Mutations in an antibody Fv against an Enterococcus LysM domain protein

The target was a LysM domain protein from Enterococcus: MAKEKKASSKEENKKELSKTTQKTIHTVSEGETASEIATRYHMSLRKLLDLNELESSNQVTEGIRLLVE

The starting Fv, numbered sequentially along each chain, was: VH: QVQLQQSGPRLVRPSQTLSLTCAISGDSAKKQLVFWSWIRQSPSRGLEWLGRTSSSRYGKNDYAVSVKSRITVNPDTSRNQFTLQLNSVTPEDTALYYCARFDFQLMRLDIWGQGTLVTVSS VL: QSALTQPASVSGSPGQSITISCTGTSSNIGASDFVSWYQQHPDKAPKVLLYEVNKRASGVSSRFSGSKSGNTASLTISGLQAEDQADYHCSSLDENLRLVFGGGTKLTVL

Co-folded model of the target and the binder:
């Protein structure tokens, strides 16, 4: 049932296709890294960490909600 | 145990600036993944979110459209507090003002201050 | 003038169930499941009761439940007790990450 874990990626794609500017919250998936998230939302890793007041990428763990732009 | 303690004047004259302070104990104004917020309450409007601040240099303060031209919310991390300034007040700004912490992980206002009743009157 | 519409008052007898509605728009309640309910007793600050539609805050009785359909969220209190007499406020995080509130509902337990 790995497909349910992949459904979160599909849901994130729908948010990216939204006509509004409300793509601002991302929930970290199992195995997902801070660098992958930063790339997905077209920002630097440093900007992602600073926006969420995190000191290092290892604080980005599964289940955490992050502010993204 | 996190507590928010409010201070500031209870009477403000029309056209002046309302200034309130929210002191944080048991937590840090630099706490990750939270927003420090102001809400007010009046009989006619109920609870009304006014705005929030974050300590991040990339984070943006954000404010309710109804007050955006008159409001500033600022962190004061050196004193472990945050503030509200509302300019050019009128009697319609009379309300019970609350500071509160918004927990970004659970998406809720989880800690509230005690409230400060501010009267705007001549 | 509240962004979300709640009934001004609701009443019920001990032991009954009551439901408080909270209606918004596609830009707030319809935009996400970030809907919360706050309980406020007289002269007290609000406290979070439910969040994310139906999740209970720590220490909140299972008599409190929540649901959402379209642009309307609902708080249901079963087994009504005198201590439930309070004001209840719904809130939603809109698509711009701004909180909006309902006008509040005064629950009277008769």
């Amino acid at each position: 049932m790995a497909k349910e874990k992949k459904a979160s990626s599909k849901e994130e794609n729908k948010k990216e296709l939204s006509k509004t500017t409300q793509k601002t919250i991302h929930t970290v998936s199992e195995g997902e890294t801070a660098s992958e998230i930063a790339t997905r939302y077209h920002m630097s890793l440093r900007k992602l960490l600073d926006l969420n007041e995190l000191e290092s990428s290892n604080q980005v763990t599964e289940g955490i909600r992050l502010l993204v732009e | 145990q996190v507590q928010l303690q409010q201070s500031g004047p209870r009477l403000v004259r029309p056209s002046q600036t309302l200034s309130l302070t929210c002191a944080i104990s048991g937590d840090s104004a630099k706490k990750q993944l939270v927003f420090w917020s102001w809400i007010r309450q009046s009989p006619s409007r109920g609870l009304e979110w006014l705005g929030r601040t974050s300590s991040s240099r990339y984070g943006k303060n954000d404010y309710a459209v109804s007050v955006k031209s008159r409001i500033t919310v600022n962190p004061d991390t050196s004193r472990n507090q945050f503030t509200l300034q509302l300019n050019s007040v009128t009697p319609e700004d009379t309300a019970l003002y609350y500071c509160a912490r918004f927990d970004f992980q659970l998406m809720r206002l989880d800690i509230w201050g005690q409230g400060t009743l501010v009267t705007v009157s001549s | 003038q509240s962004a979300l519409t709640q009934p001004a008052s609701v009443s019920g007898s001990p032991g009954q169930s009551i439901t408080i509605s909270c209606t918004g728009t596609s830009s707030n309640i319809g935009a996400s499941d970030f809907v919360s309910w706050y309980q406020q007793h007289p002269d007290k600050a609000p406290k979070v009761l439910l969040y994310e539609v139906n999740k209970r805050a720590s220490g909140v009785s299972s008599r409190f439940s929540g649901s959402k359909s379209g642009n309307t969220a609902s708080l249901t209190i079963s087994g009504l007790q005198a201590e439930d007499q309070a004001d209840y406020h719904c809130s939603s995080l809109d698509e711009n990450l701004r909180l909006v509130f309902g006008g509040g509902t005064k629950l009277t337990v008769l």

All structures were predicted by computation, and all outcomes came from assessing the modelled interfaces rather than from measurement.

Step 1. Light E95S, in CDR-L3, performed on a par with the starting design in silico. The glutamate had rested against target Q22, whereas the shorter serine only grazed target K23. Neither the charge nor the Q22 contact appeared essential, and the starting design remained the incumbent.

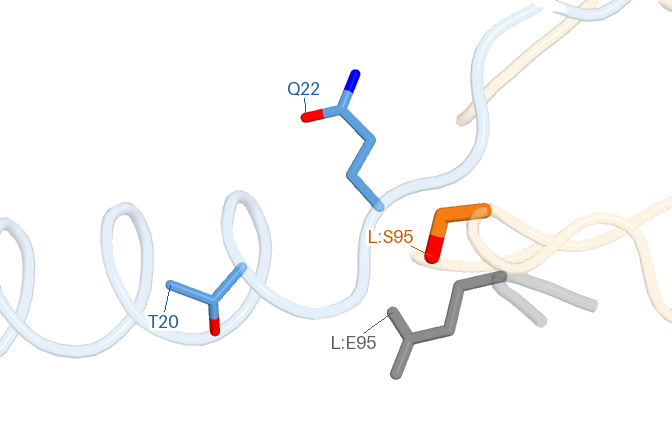
Light E95S beside target T20 and Q22, with the old side chain in gray, the new one in orange and target residues in blue. Dashes in these pictures mark polar contacts in a single prediction; only those that persist from model to model count as bonds in the text.

Step 2. Light E52A, in CDR-L2, underperformed the incumbent in silico. The glutamate had formed a salt bridge with R65 on a target strand, which alanine could not make. The variant could not be placed on the target with confidence, so its contacts were uncertain, but loss of the charge pair was a plausible cause.

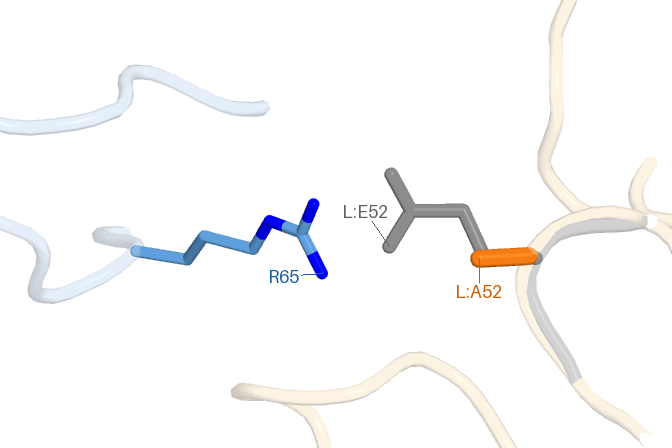
Light E52A and target R65, with the variant superimposed on the earlier design's pose.

Step 3. Heavy S56H, in CDR-H2, made no appreciable difference. The serine had used its backbone to hydrogen bond with E53 in a target loop, and the histidine packed against that residue instead. One kind of contact may have compensated for the other, and the mutation was not kept.

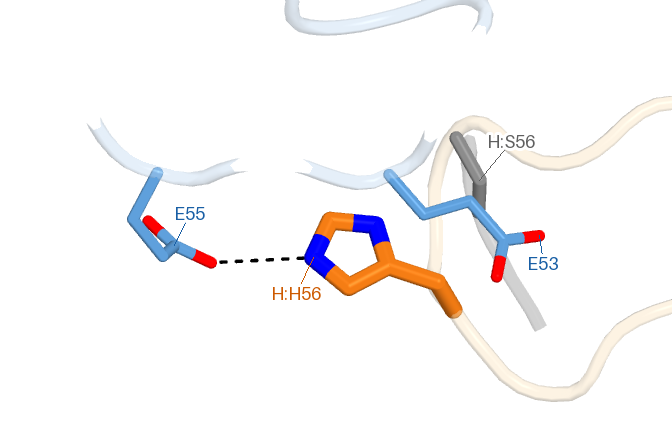
Heavy S56H near target E53 and E55, with the old binder superimposed on the new pose.

Step 4. With heavy L106T, in CDR-H3, the design matched the incumbent. Leucine and threonine alike made only glancing contact with target R65. Elsewhere, heavy Q32 lost its hydrogen bond to target Q59, and light F34 lost its packing against target I25, suggesting that neither interaction was indispensable.

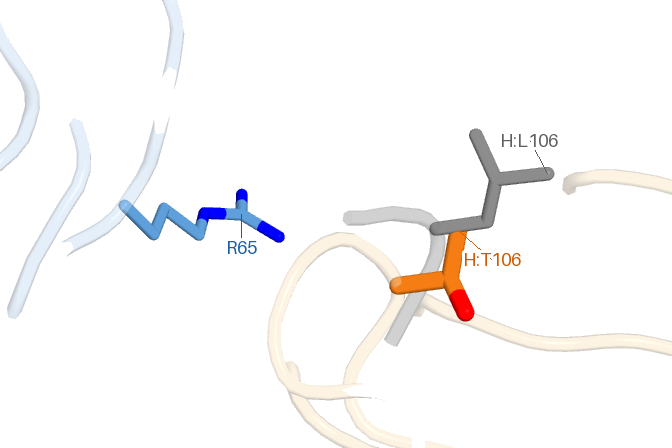
Heavy L106T beside target R65.

Step 5. Heavy F104T, also in CDR-H3, left computed performance about the same. The phenylalanine had covered target strand residues I25, R65, L66 and L67, while threonine scarcely reached R65. New packing of heavy L33 against target I64 and of heavy F35 against target L67 may have offset the missing ring. Heavy Q32 also moved its hydrogen bond from the backbone of target E53 to that of E55.

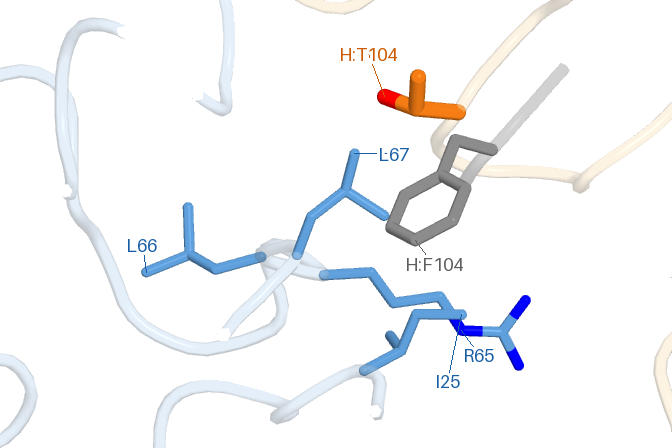
Heavy F104T among target I25, R65, L66 and L67.

Step 6. Heavy L106E was likewise neutral. Glutamate could in principle pair with target R65, but it merely brushed that residue, as leucine had. Placing an opposite charge nearby was not enough to create a salt bridge in the model.

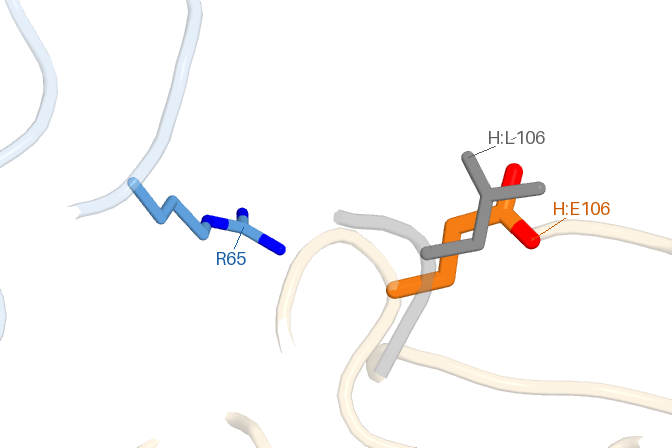
Heavy L106E beside target R65.

Step 7. Light F34Y, in CDR-L1, neither outperformed nor underperformed the incumbent. Both aromatic rings lay against target I25 and R65. The added hydroxyl found no hydrogen bond partner on the target, consistent with the unchanged result.

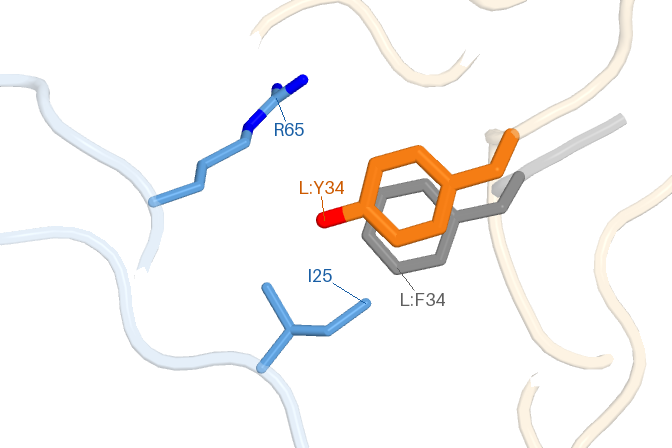
Light F34Y with target I25 and R65.

Step 8. The light E95Q variant came out level with the incumbent. Glutamine preserved the packing against target Q22, and its backbone formed a hydrogen bond with that of target K23. The extra bond brought no evident advantage, and glutamate was retained.

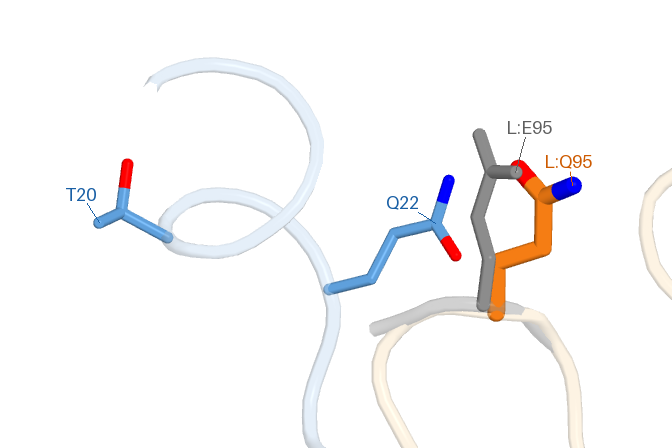
Light E95Q near target T20 and Q22.

Step 9. Heavy F104W produced no clear change in silico. Although larger than phenylalanine, tryptophan packed only against target L67, giving up I25, R65 and L66. As with threonine, the design tolerated much narrower contact between this position and the target strands.

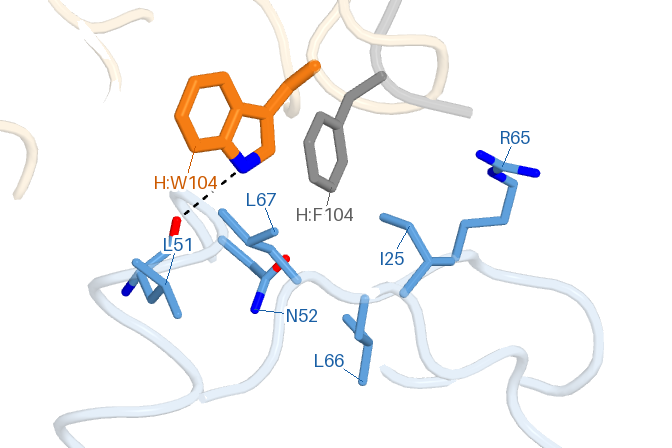
Heavy F104W among target I25, L51, N52, R65, L66 and L67.

Step 10. Light E95L fared about as well as the incumbent. The glutamate's packing against target Q22 dwindled to a marginal contact with leucine. The hydrophobic side chain apparently found little surface to bury there.

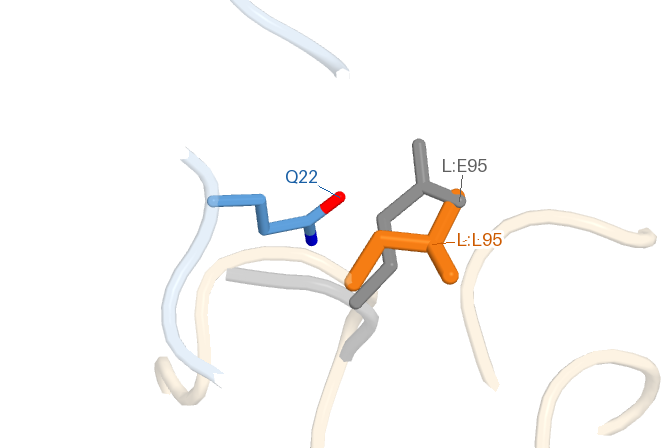
Light E95L and target Q22, with the old binder overlaid on the new pose.

Step 11. Heavy G59W, in CDR-H2, caused the design to underperform in silico. Glycine had made no consistent contact with the target, and the variant yielded no reliable binding orientation. The bulky indole may have crowded the interface, or the loop may have needed glycine's backbone freedom, but the contacts could not settle this.

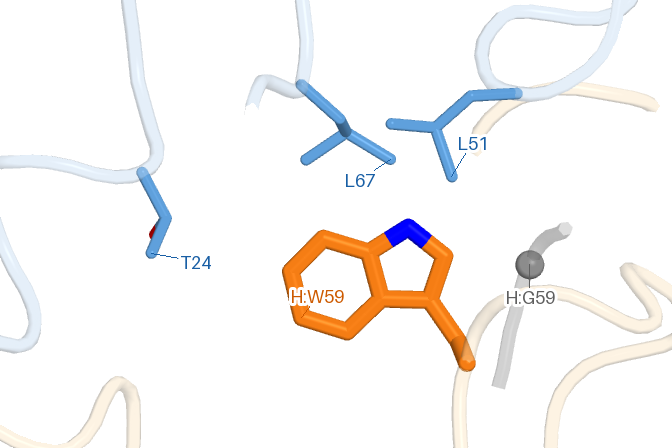
Heavy G59W with target T24, L51 and L67.

Step 12. Light F34T left the design even with the incumbent. The ring's packing against target I25 and R65 disappeared, and threonine made no persistent contact in its place. Heavy F35 gained packing against target L67, which may have compensated.

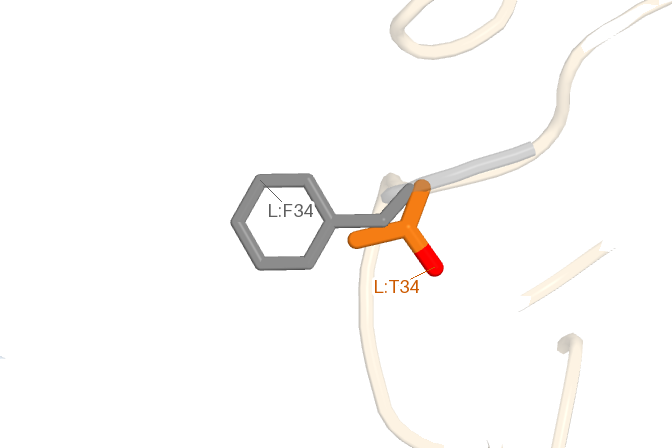
Light F34T with the old binder overlaid on the new pose and no target residue close enough to draw.

Step 13. Light E95K had little effect on computed performance. Lysine gave up the packing against target Q22 and only skimmed K23. Tolerance of a charge reversal argued against an important electrostatic role for this position, and the starting design was still the incumbent.

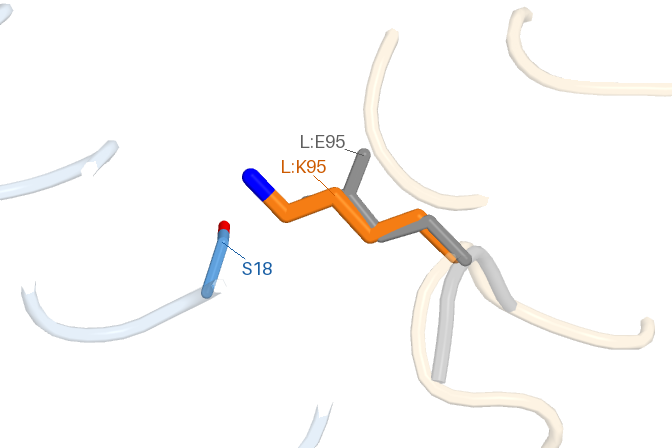
Light E95K and target S18, with the old binder superimposed on the new pose.

Step 14. Heavy R108A, in CDR-H3, outperformed the starting design in silico and became the incumbent. Neither arginine nor alanine contacted the target consistently, but the binding pose shifted. Heavy L33 gained packing against target L67, and heavy S56 gained a hydrogen bond to the backbone of target L51. Heavy Q32 lost its packing against target E53 and L54, along with its hydrogen bond to the E53 backbone. The benefit was probably indirect, with removal of a long, charged side chain letting the Fv settle differently.

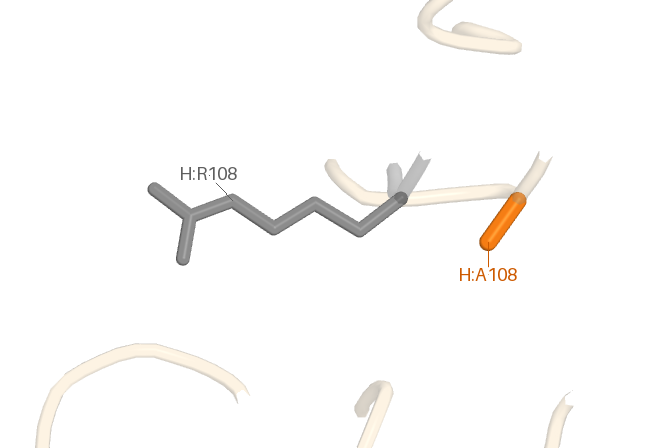
Heavy R108A, with no target residue close enough to draw.

Step 15. Added to heavy R108A, the CDR-H2 mutation heavy Y58H underperformed in silico and was discarded. Tyrosine had lain against target helix residues D50 and L51, whereas the smaller histidine reached only D50. The pose shifted again, undoing the heavy L33 and S56 gains of step 14, restoring the heavy Q32 contacts and separating heavy F104 from target I25. The larger ring may therefore have helped to hold the incumbent's arrangement.

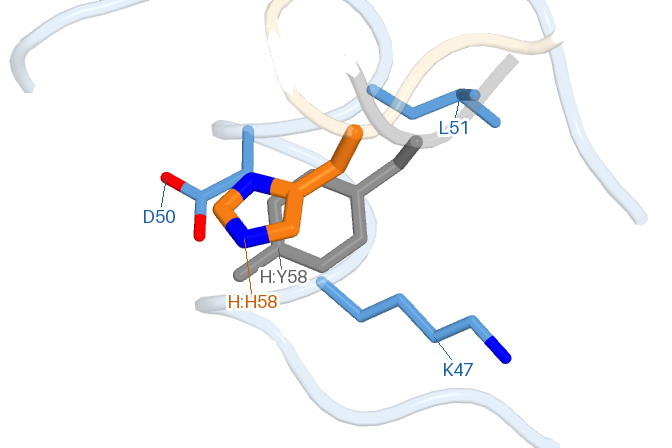
Heavy Y58H beside target K47, D50 and L51.

Step 16. Heavy Q32G, in CDR-H1, outperformed the incumbent by a wide margin in silico. By this stage the glutamine had only a faint contact with target E53, and glycine lightly touched N52 and E53. So small a change in contacts did not explain the gain. Removing a poorly engaged side chain, or freeing the backbone, may have eased the fit of CDR-H1 where the target helix gave way to a loop. Heavy Q32G/R108A was carried forward.

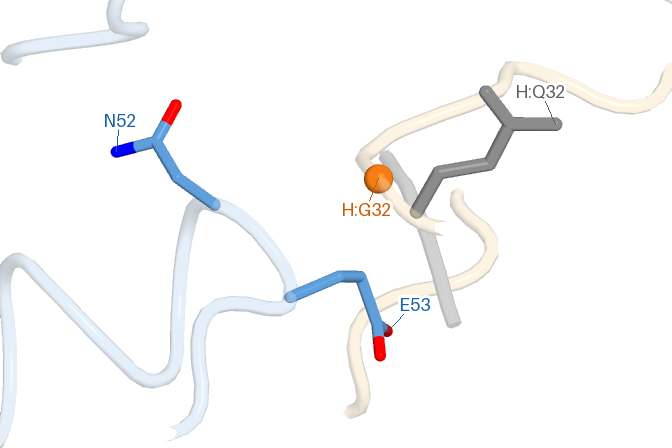
Heavy Q32G beside target N52 and E53.

Step 17. On that background, light E95V underperformed in silico and was not retained. Glutamate and valine both just grazed target T21, so the local contacts offered no explanation. Farther away, heavy S55 gained a hydrogen bond to target E53, while heavy L33 lost its packing against it. Because the neutral mutations at light 95 had been made on the starting design, an effect of valine itself could not be separated from that of the changed background.

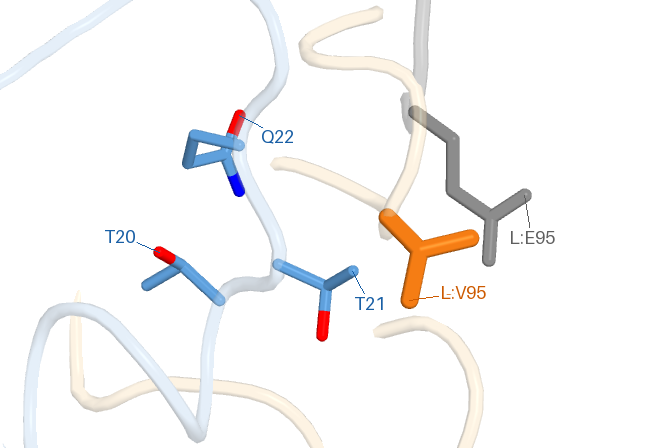
Light E95V near target T20, T21 and Q22.

Step 18. With heavy S55I, in CDR-H2, the design outperformed the incumbent in silico and replaced it. Serine had packed against target E53, which isoleucine hardly touched. Heavy S56 also lost its backbone hydrogen bond and packing with target E53, and heavy Y58 lost its packing against target L51. These losses did not account for the improvement, although the branched side chain may have favored a different conformation of CDR-H2.

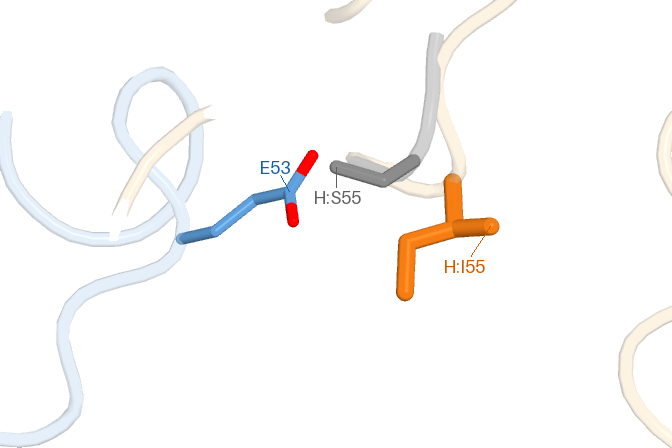
Heavy S55I beside target E53.

The best design, heavy Q32G/S55I/R108A, far outperformed the starting Fv in silico: VH: QVQLQQSGPRLVRPSQTLSLTCAISGDSAKKGLVFWSWIRQSPSRGLEWLGRTSISRYGKNDYAVSVKSRITVNPDTSRNQFTLQLNSVTPEDTALYYCARFDFQLMALDIWGQGTLVTVSS VL: QSALTQPASVSGSPGQSITISCTGTSSNIGASDFVSWYQQHPDKAPKVLLYEVNKRASGVSSRFSGSKSGNTASLTISGLQAEDQADYHCSSLDENLRLVFGGGTKLTVL

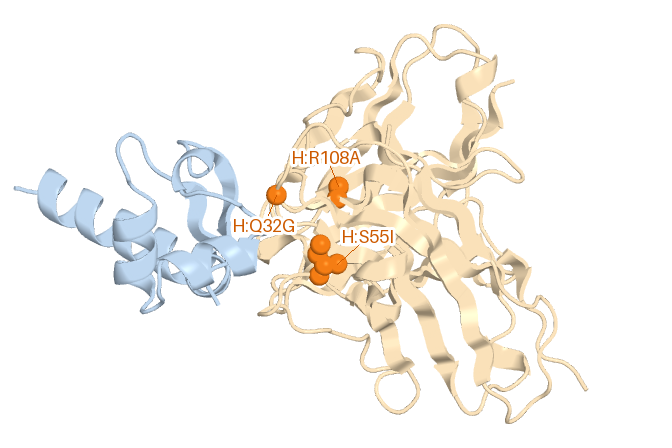
The whole final complex, with the target in pale blue, the binder in pale orange and side chains differing from the start as orange spheres.

The final interface was predicted with confidence and spanned the target's strands and a neighboring helix and loop. On the strands, the predictions favored an acidic residue at light 52 to pair with target R65. Heavy Q105 hydrogen bonded with the same arginine, while heavy F104, heavy M107 and light F34 packed against it and target I25. Heavy F104 extended to target L66 and L67, and light L97 covered target T24 and I25. Hydrophobic side chains suited this surface, although the rings at heavy 104 and light 34 were each replaceable in the starting design.

Along the helix and loop, basic side chains met the target's acids: heavy R57 formed a salt bridge with target D50, and heavy K31 with target E55. Heavy L33 made a backbone hydrogen bond with target N52 and packed against N52, E53 and L67. None of these binder positions was mutated, so their individual importance was untested. Beside them, heavy S56 hydrogen bonded to the backbone of target D50, and heavy Y58 lay against target K47 and D50.

Overall, the predictions favored glycine at heavy 32, isoleucine at heavy 55 and alanine at heavy 108, with tyrosine kept at heavy 58. They disfavored alanine at light 52, tryptophan at heavy 59, histidine at heavy 58 and, on the later background, valine at light 95. The gains in predicted binding all came from residues left with little or no target contact, suggesting that this target rewarded well-seated heavy chain loops more than added side chain contacts.